Biochemist: A tyrosine stands out on one helix of this site, flanked by an isoleucine and a histidine. The protein is Cmr5, from a bacterial type III-B CRISPR system, and the binder is a 71-residue minibinder.

Target: MTNLDFLSMKTGQAMVEGKGPVKDKENVATKGLGVLLENGPYGLMLYLQTAKSDIAKHYLKELVGLCGEKHVAIYLGKPAPSGQNLKEIAAWLRELAQELERYLFVKGLWEQSLTYARYHAKALDDGGASGASKAQEEGE

Starting binder: SAREERRIQREGRRVAREVQREARERGGASLRNVLFELYVRAVDRSGGDEREERFIGRTFRVAFRLLLAAQ

This is the structural model for those sequences.
Amino acid sequence: MTNLDFLSMKTGQAMVEGKGPVKDKENVATKGLGVLLENGPYGLMLYLQTAKSDIAKHYLKELVGLCGEKHVAIYLGKPAPSGQNLKEIAAWLRELAQELERYLFVKGLWEQSLTYARYHAKALDDGGASGASKAQEEGE
Amino acid sequence: SAREERRIQREGRRVAREVQREARERGGASLRNVLFELYVRAVDRSGGDEREERFIGRTFRVAFRLLLAAQ
């Protein structure tokens, strides 16, 4: 099934399925959304890299990986980087930024993904069952 | 070519209007989500033809630009 809601929900869920405390997952998603809205995809990439956080590294991996989905990559007209080489990711984003509709499409897609990640993390934090998971994740 | 570019622009305008119409019929659904849904259908109908996929991608990027400008 391929539509933006599904892709964004899947990516947001994959973000919060990584290791780390649920509260930190929510905080990184919230802060990342702010950076994305203010500074765009390039700014978000820099923020996630410099946050010195396994959660942030995992988020960047999932966001770039989303742009490698077949229909998304065809839409962008450029293959997404397959690895986590930040020099390659930065070059790819600079190339997309040459064509505003490509860059803004990524911005919207990443915004929706982070929004779902925040919702998933919040639901886990508030849902009672997350109490056990929260305690375990905080111990790491 | 100029002829190919004019064709892309014309199809992009047609797609943008179709997205707006479909979004209204769905009670104000996200224009970007409707655009992508129509885009996926078009790509799937192309059967993997790279030239057609590039044409569709360019056309839908024009449509997205027009939808952004209309907001």

How do they meet?

Structural biologist: The binder's second and third helices lie against that tyrosine, Tyr75, and nearby target residues, including His71, Ile74 and Phe105. All structures and outcomes here are unverified predictions from a model, not measurements. Each trial edits the best binder so far, the reference.

Biochemist: Is p.Glu53Asp/p.Gly57Ala likely to harm binding?

Structural biologist: No, it likely helps greatly, and it becomes the reference. In the third helix, Asp53 keeps glutamate's contact with target Ile74, while Ala57 reaches target Ile74 and Tyr75 where glycine made no lasting contact. Its methyl may fill a gap and steady the helix, but neither edit is tested alone.

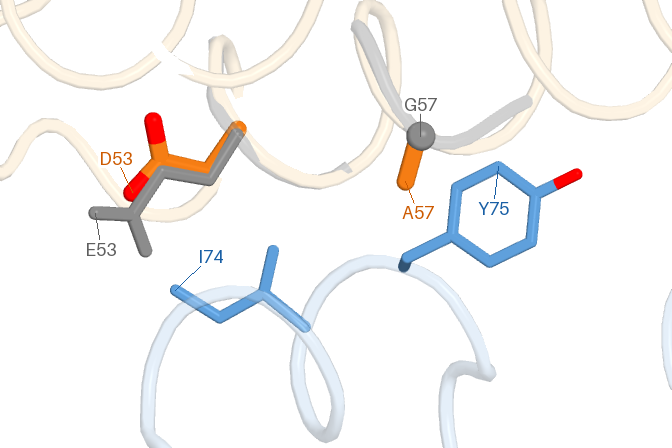
Binder edits p.Glu53Asp/p.Gly57Ala, with old side chains gray, new ones orange, and target Ile74 and Tyr75 blue. These views use one predicted model apiece and draw its polar contacts as dashes; the text follows the consensus of the predictions, so the two can differ.

Biochemist: Is the interaction likely to be reinforced by p.Glu37Pro?

Structural biologist: No, likely left as is, so the reference stays. Glu37, in the second helix, has no stable target contact, and proline only grazes target Asn3. Proline usually strains helices, and the contacts don't explain its tolerance here.

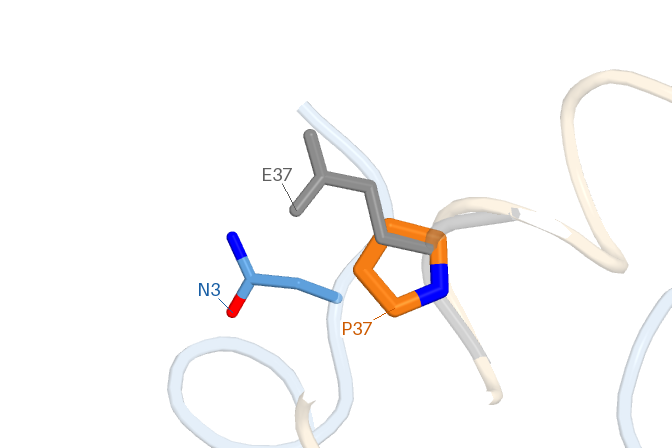
Binder edit p.Glu37Pro near target Asn3.

Biochemist: What affinity change is expected for p.Leu35Pro?

Structural biologist: A decrease, so it is dropped. Leu35 only brushes target Tyr75, and proline loses that. Binder Arg32 also loses target Phe105 and Gln112, and binder Phe36 loses Val72, suggesting that proline here distorts the second helix.

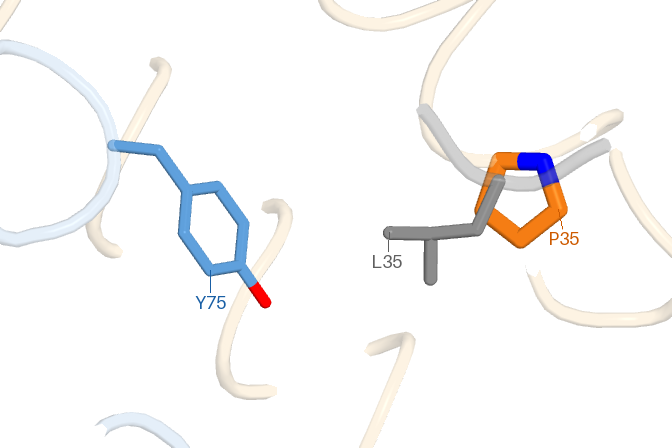
Binder edit p.Leu35Pro near target Tyr75.

Biochemist: Should p.Phe60Tyr/p.Phe64His bind worse than the reference?

Structural biologist: No, it is predicted to bind about the same, and is set aside. In the third helix, Tyr60 loosens phenylalanine's contact with target Tyr75. His64 gains a hydrogen bond to Tyr75 and keeps target Glu101 and Phe105, but loses Leu104. Gains and losses may cancel.

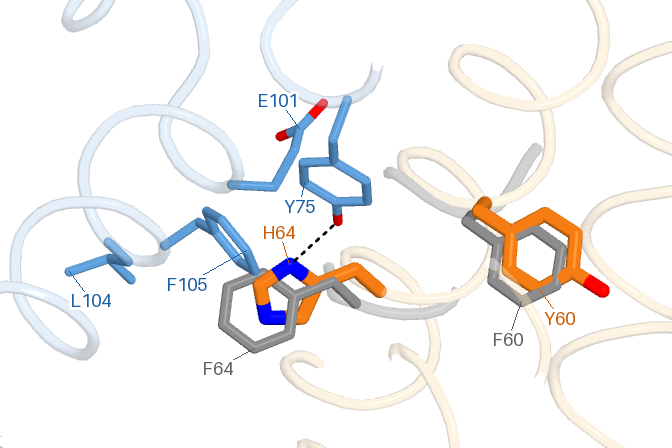
Binder edits p.Phe60Tyr/p.Phe64His with target Tyr75, Glu101, Leu104 and Phe105.

Biochemist: Is p.Ala57Asp/p.Phe60Tyr likely to be harmful?

Structural biologist: Yes, likely very harmful, and it is discarded. The model cannot place this binder reliably, so there are no new contacts to read. Since Tyr60 is tolerated alongside His64, I suspect Asp57, which would press a charge against the target's hydrophobic Ile74 and Tyr75.

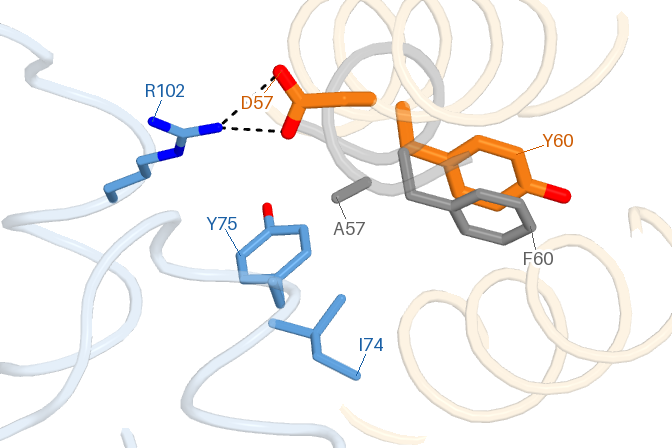
Binder edits p.Ala57Asp/p.Phe60Tyr with target Ile74, Tyr75 and Arg102.

Biochemist: Would p.Phe60His be likely to strengthen the interaction?

Structural biologist: No, it likely changes little, and Phe60 stays. Histidine only skims target Tyr75, where phenylalanine rests against it, so close packing here seems dispensable.

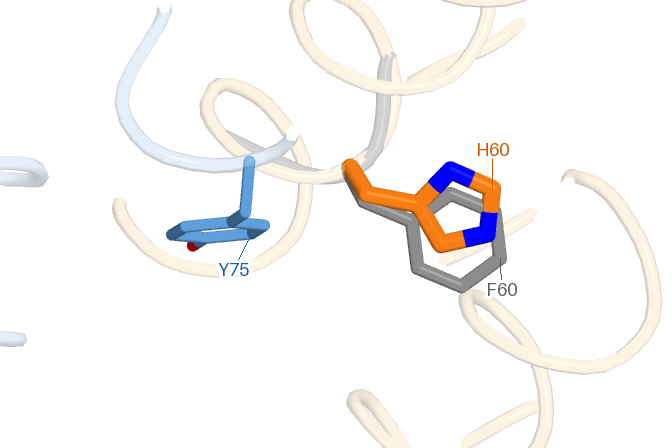
Binder edit p.Phe60His beside target Tyr75.

Biochemist: What is the expected affinity change with p.Phe64Tyr?

Structural biologist: None to speak of, so Phe64 remains. Tyrosine keeps target Glu101 and Phe105 but gives up Leu104, as histidine does. A more polar ring seems acceptable here.

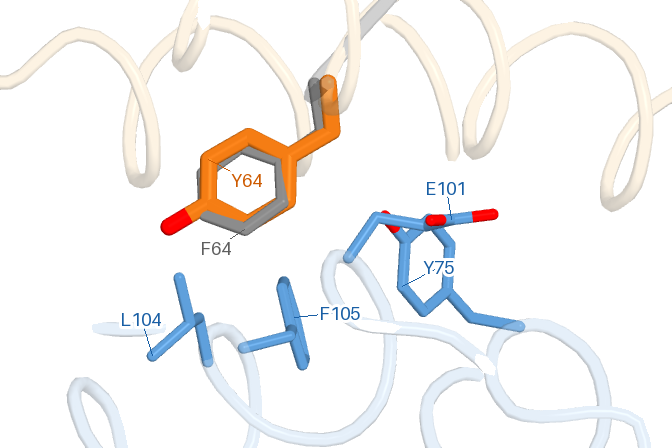
Binder edit p.Phe64Tyr with target Glu101, Leu104 and Phe105.

Biochemist: Should p.Arg61Lys bind less well than the reference?

Structural biologist: Yes, far worse in the prediction, so arginine stays. Both residues reach from the third helix to hydrogen-bond with target Tyr75's backbone and form a salt bridge with Glu99. Elsewhere, binder Arg32, Ala57 and Leu68 lose target Phe105, Tyr75 and Leu104, respectively. Arginine's broad, flat tip may seat the binder better, but the local contacts don't explain so large a drop.

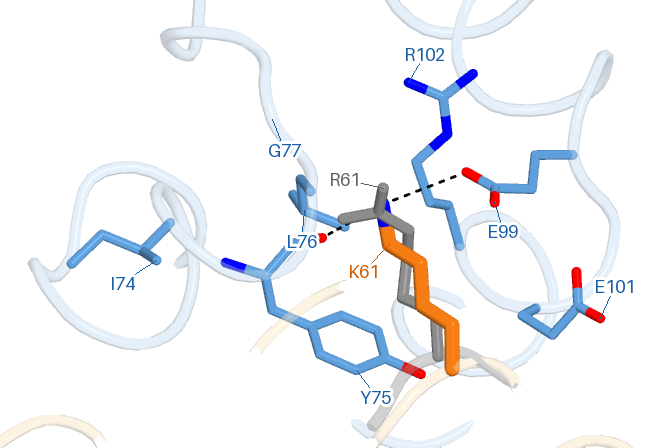
Binder edit p.Arg61Lys with target Tyr75, Glu99, Glu101 and Arg102.

Biochemist: Is binding likely to suffer with p.Phe36Leu?

Structural biologist: Yes, it likely does, so Phe36 is kept. From the second helix, its ring touches target Asn3, Leu4, Leu7, His71, Val72 and Phe105. Leucine retains only Phe105, and is probably too small for this largely hydrophobic pocket.

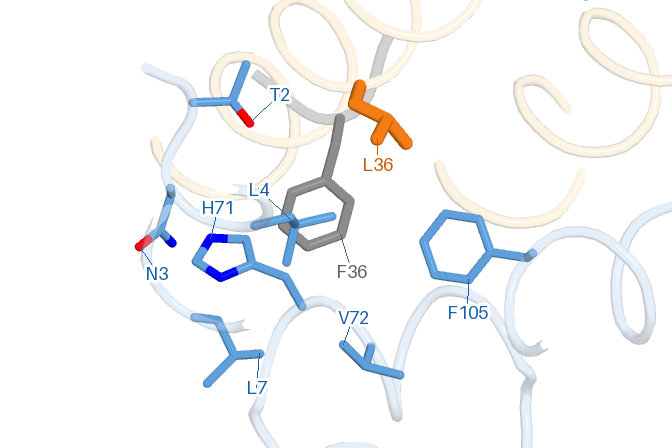
Binder edit p.Phe36Leu with target Leu4, Leu7, His71, Val72 and Phe105.

Biochemist: Is p.Leu35Ile likely to reinforce the interaction?

Structural biologist: No, likely no real change, and leucine stays. Both just graze target Tyr75, which fits the idea that proline's trouble here lies in the backbone.

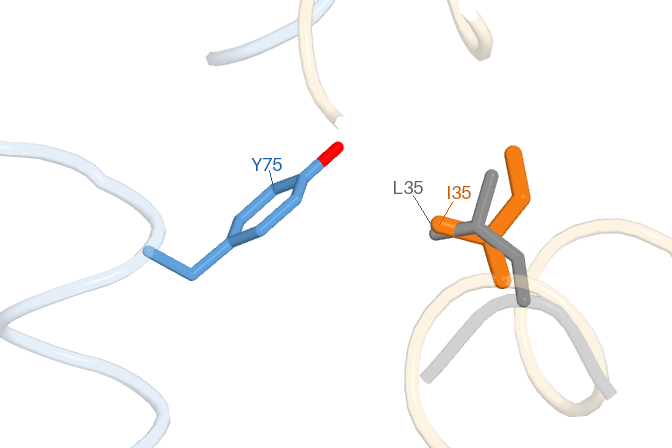
Binder edit p.Leu35Ile near target Tyr75.

Biochemist: What should p.Arg32His/p.Val40Ile do to affinity?

Structural biologist: A large decrease is expected, so both are dropped. In the second helix, His32 keeps target Leu4, Phe105 and Gly108 but loses arginine's hydrogen bond to Gln112. Ile40 meets target Thr2 and His71 as valine does, while binder Phe36 loses Asn3. These modest shifts don't reveal which edit is responsible.

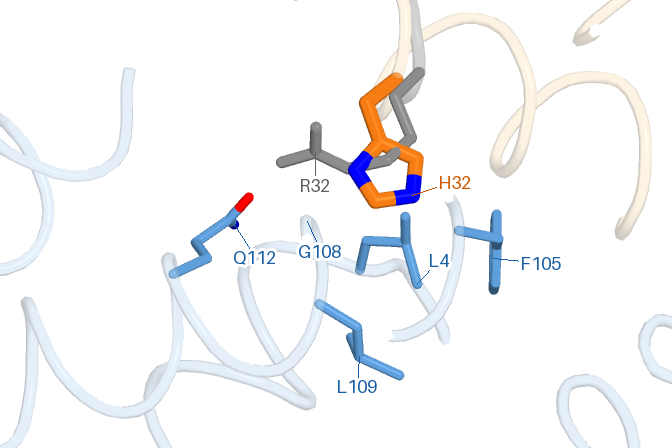
Binder edit p.Arg32His with target Leu4, Phe105, Gly108 and Gln112.

Biochemist: Should p.Tyr39Leu bind worse than the reference?

Structural biologist: No, it is predicted to bind better, and becomes the new reference. Tyr39, in the second helix, touches target His71 and Tyr75 and hydrogen-bonds to their backbone. Leucine keeps only the packing against Tyr75, and binder Arg61 loses its salt bridge to target Glu99. However, binder Phe36, Val43 and Phe64 gain target Thr2, Ile74 and Tyr75, respectively. The smaller side chain may let its neighbors settle closer.

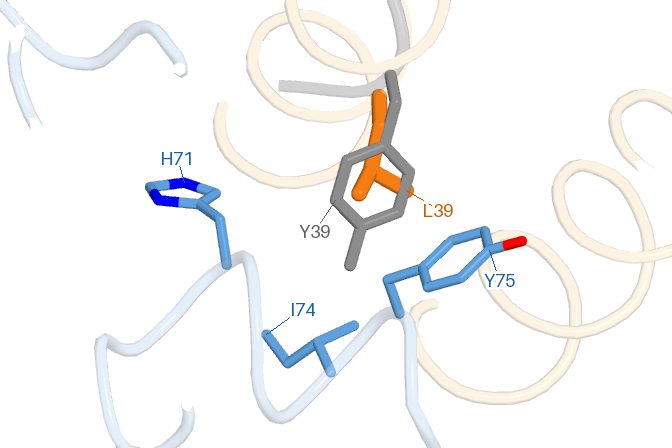
Binder edit p.Tyr39Leu with target His71, Ile74 and Tyr75.

Biochemist: Is p.Leu35Val/p.Asp44Asn likely to hurt binding?

Structural biologist: No, it is likely neutral, and is not carried forward. Val35 still brushes target Tyr75. Further along the helix, Asn44 preserves aspartate's hydrogen bond to target His71, so the charge seems unnecessary.

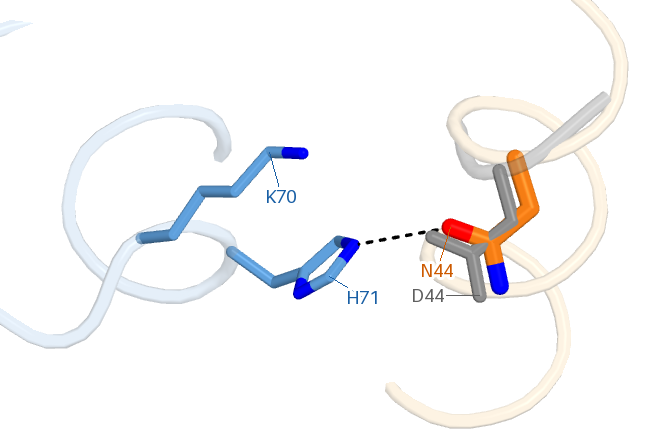
Binder edit p.Asp44Asn with target Lys70 and His71.

Biochemist: Is the interaction likely to gain from p.Asn33Gln?

Structural biologist: No, it likely stays as is, and Asn33 remains. This second-helix asparagine hydrogen-bonds to target Asp5, and the longer glutamine bonds to that residue's backbone, apparently a fair exchange.

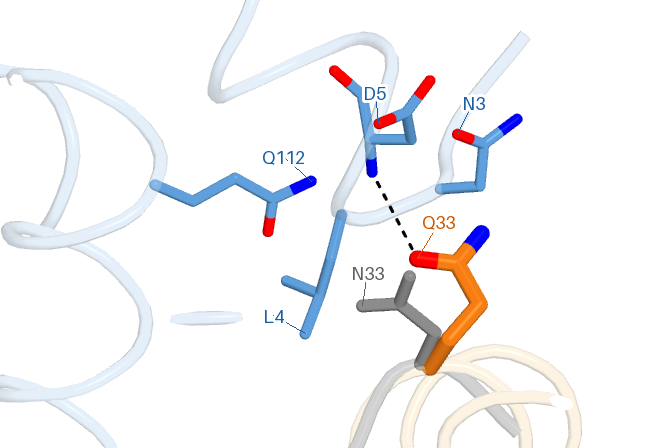
Binder edit p.Asn33Gln beside target Asp5.

Biochemist: What affinity change do you expect from p.Arg32Val?

Structural biologist: Hardly any is predicted, so the reference stands. Valine keeps target Leu4 and Phe105, losing only Gly108; the hydrogen bond to Gln112 is already absent in this reference. Arginine seems to serve here mainly through its hydrocarbon stem.

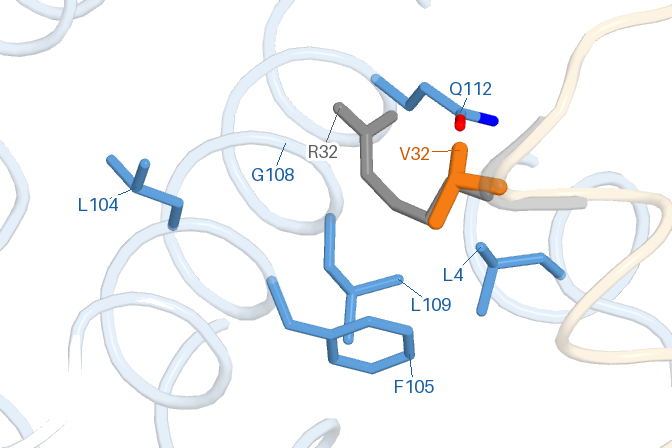
Binder edit p.Arg32Val with target Leu4, Phe105 and Gly108.

Biochemist: Should p.Phe36Tyr/p.Arg61Leu bind more weakly than the reference?

Structural biologist: Yes, far more weakly by prediction, and it is discarded. Tyr36 gains a hydrogen bond to target Glu69 but loses Asn3, Leu7 and Phe105, perhaps because its hydroxyl pulls the ring aside. Leu61 keeps arginine's packing but cannot hydrogen-bond to target Tyr75's backbone. Either edit could be responsible.

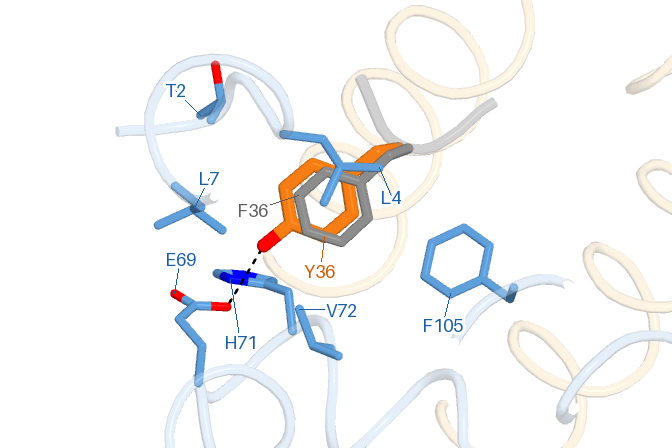
Binder edit p.Phe36Tyr with target Leu7, Glu69, His71 and Phe105.

Biochemist: Is p.Asp53Ser/p.Phe64Leu likely to be detrimental?

Structural biologist: Yes, likely harmful, so neither is kept. Ser53 has only a faint hold on target Ile74. Leu64 keeps target Glu101 and Phe105 but loses Tyr75 and Leu104. Since histidine and tyrosine are tolerated at 64, a ring may matter there, though serine could share the blame.

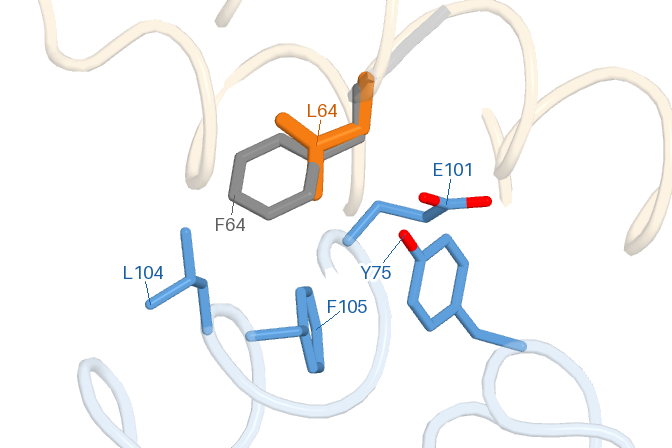
Binder edit p.Phe64Leu with target Tyr75, Glu101, Leu104 and Phe105.

Biochemist: Which design comes out best overall?

Structural biologist: The one carrying p.Tyr39Leu/p.Glu53Asp/p.Gly57Ala, predicted to bind far better than the start, with a confidently modelled interface.

Final binder: SAREERRIQREGRRVAREVQREARERGGASLRNVLFELLVRAVDRSGGDEREDRFIARTFRVAFRLLLAAQ

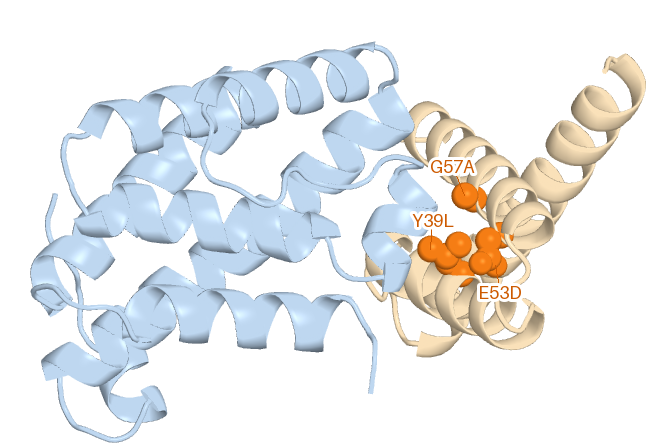
The final complex, with the target pale blue, the binder pale orange, and side chains that differ from the start as orange spheres.

Biochemist: What does this target want from a binder?

Structural biologist: The predictions favor phenylalanine at binder position 36, filling the pocket lined by target Leu4, Leu7, Val72 and Phe105, and arginine at 61, against target Tyr75. Around target Ile74 and Tyr75, they favor compact hydrophobic side chains: leucine over tyrosine at 39, and alanine at 57, paired with aspartate at 53. Position 64 seems to want a ring against target Glu101 and Phe105.

There is more latitude at binder positions 32, 35, 37 and 60, while 33 and 44 accept alternative hydrogen-bonding side chains. The predictions argue against proline at 35, leucine at 36 and lysine at 61. They also disfavor p.Arg32His/p.Val40Ile, p.Phe36Tyr/p.Arg61Leu and p.Asp53Ser/p.Phe64Leu as pairs, and probably a negative charge at 57.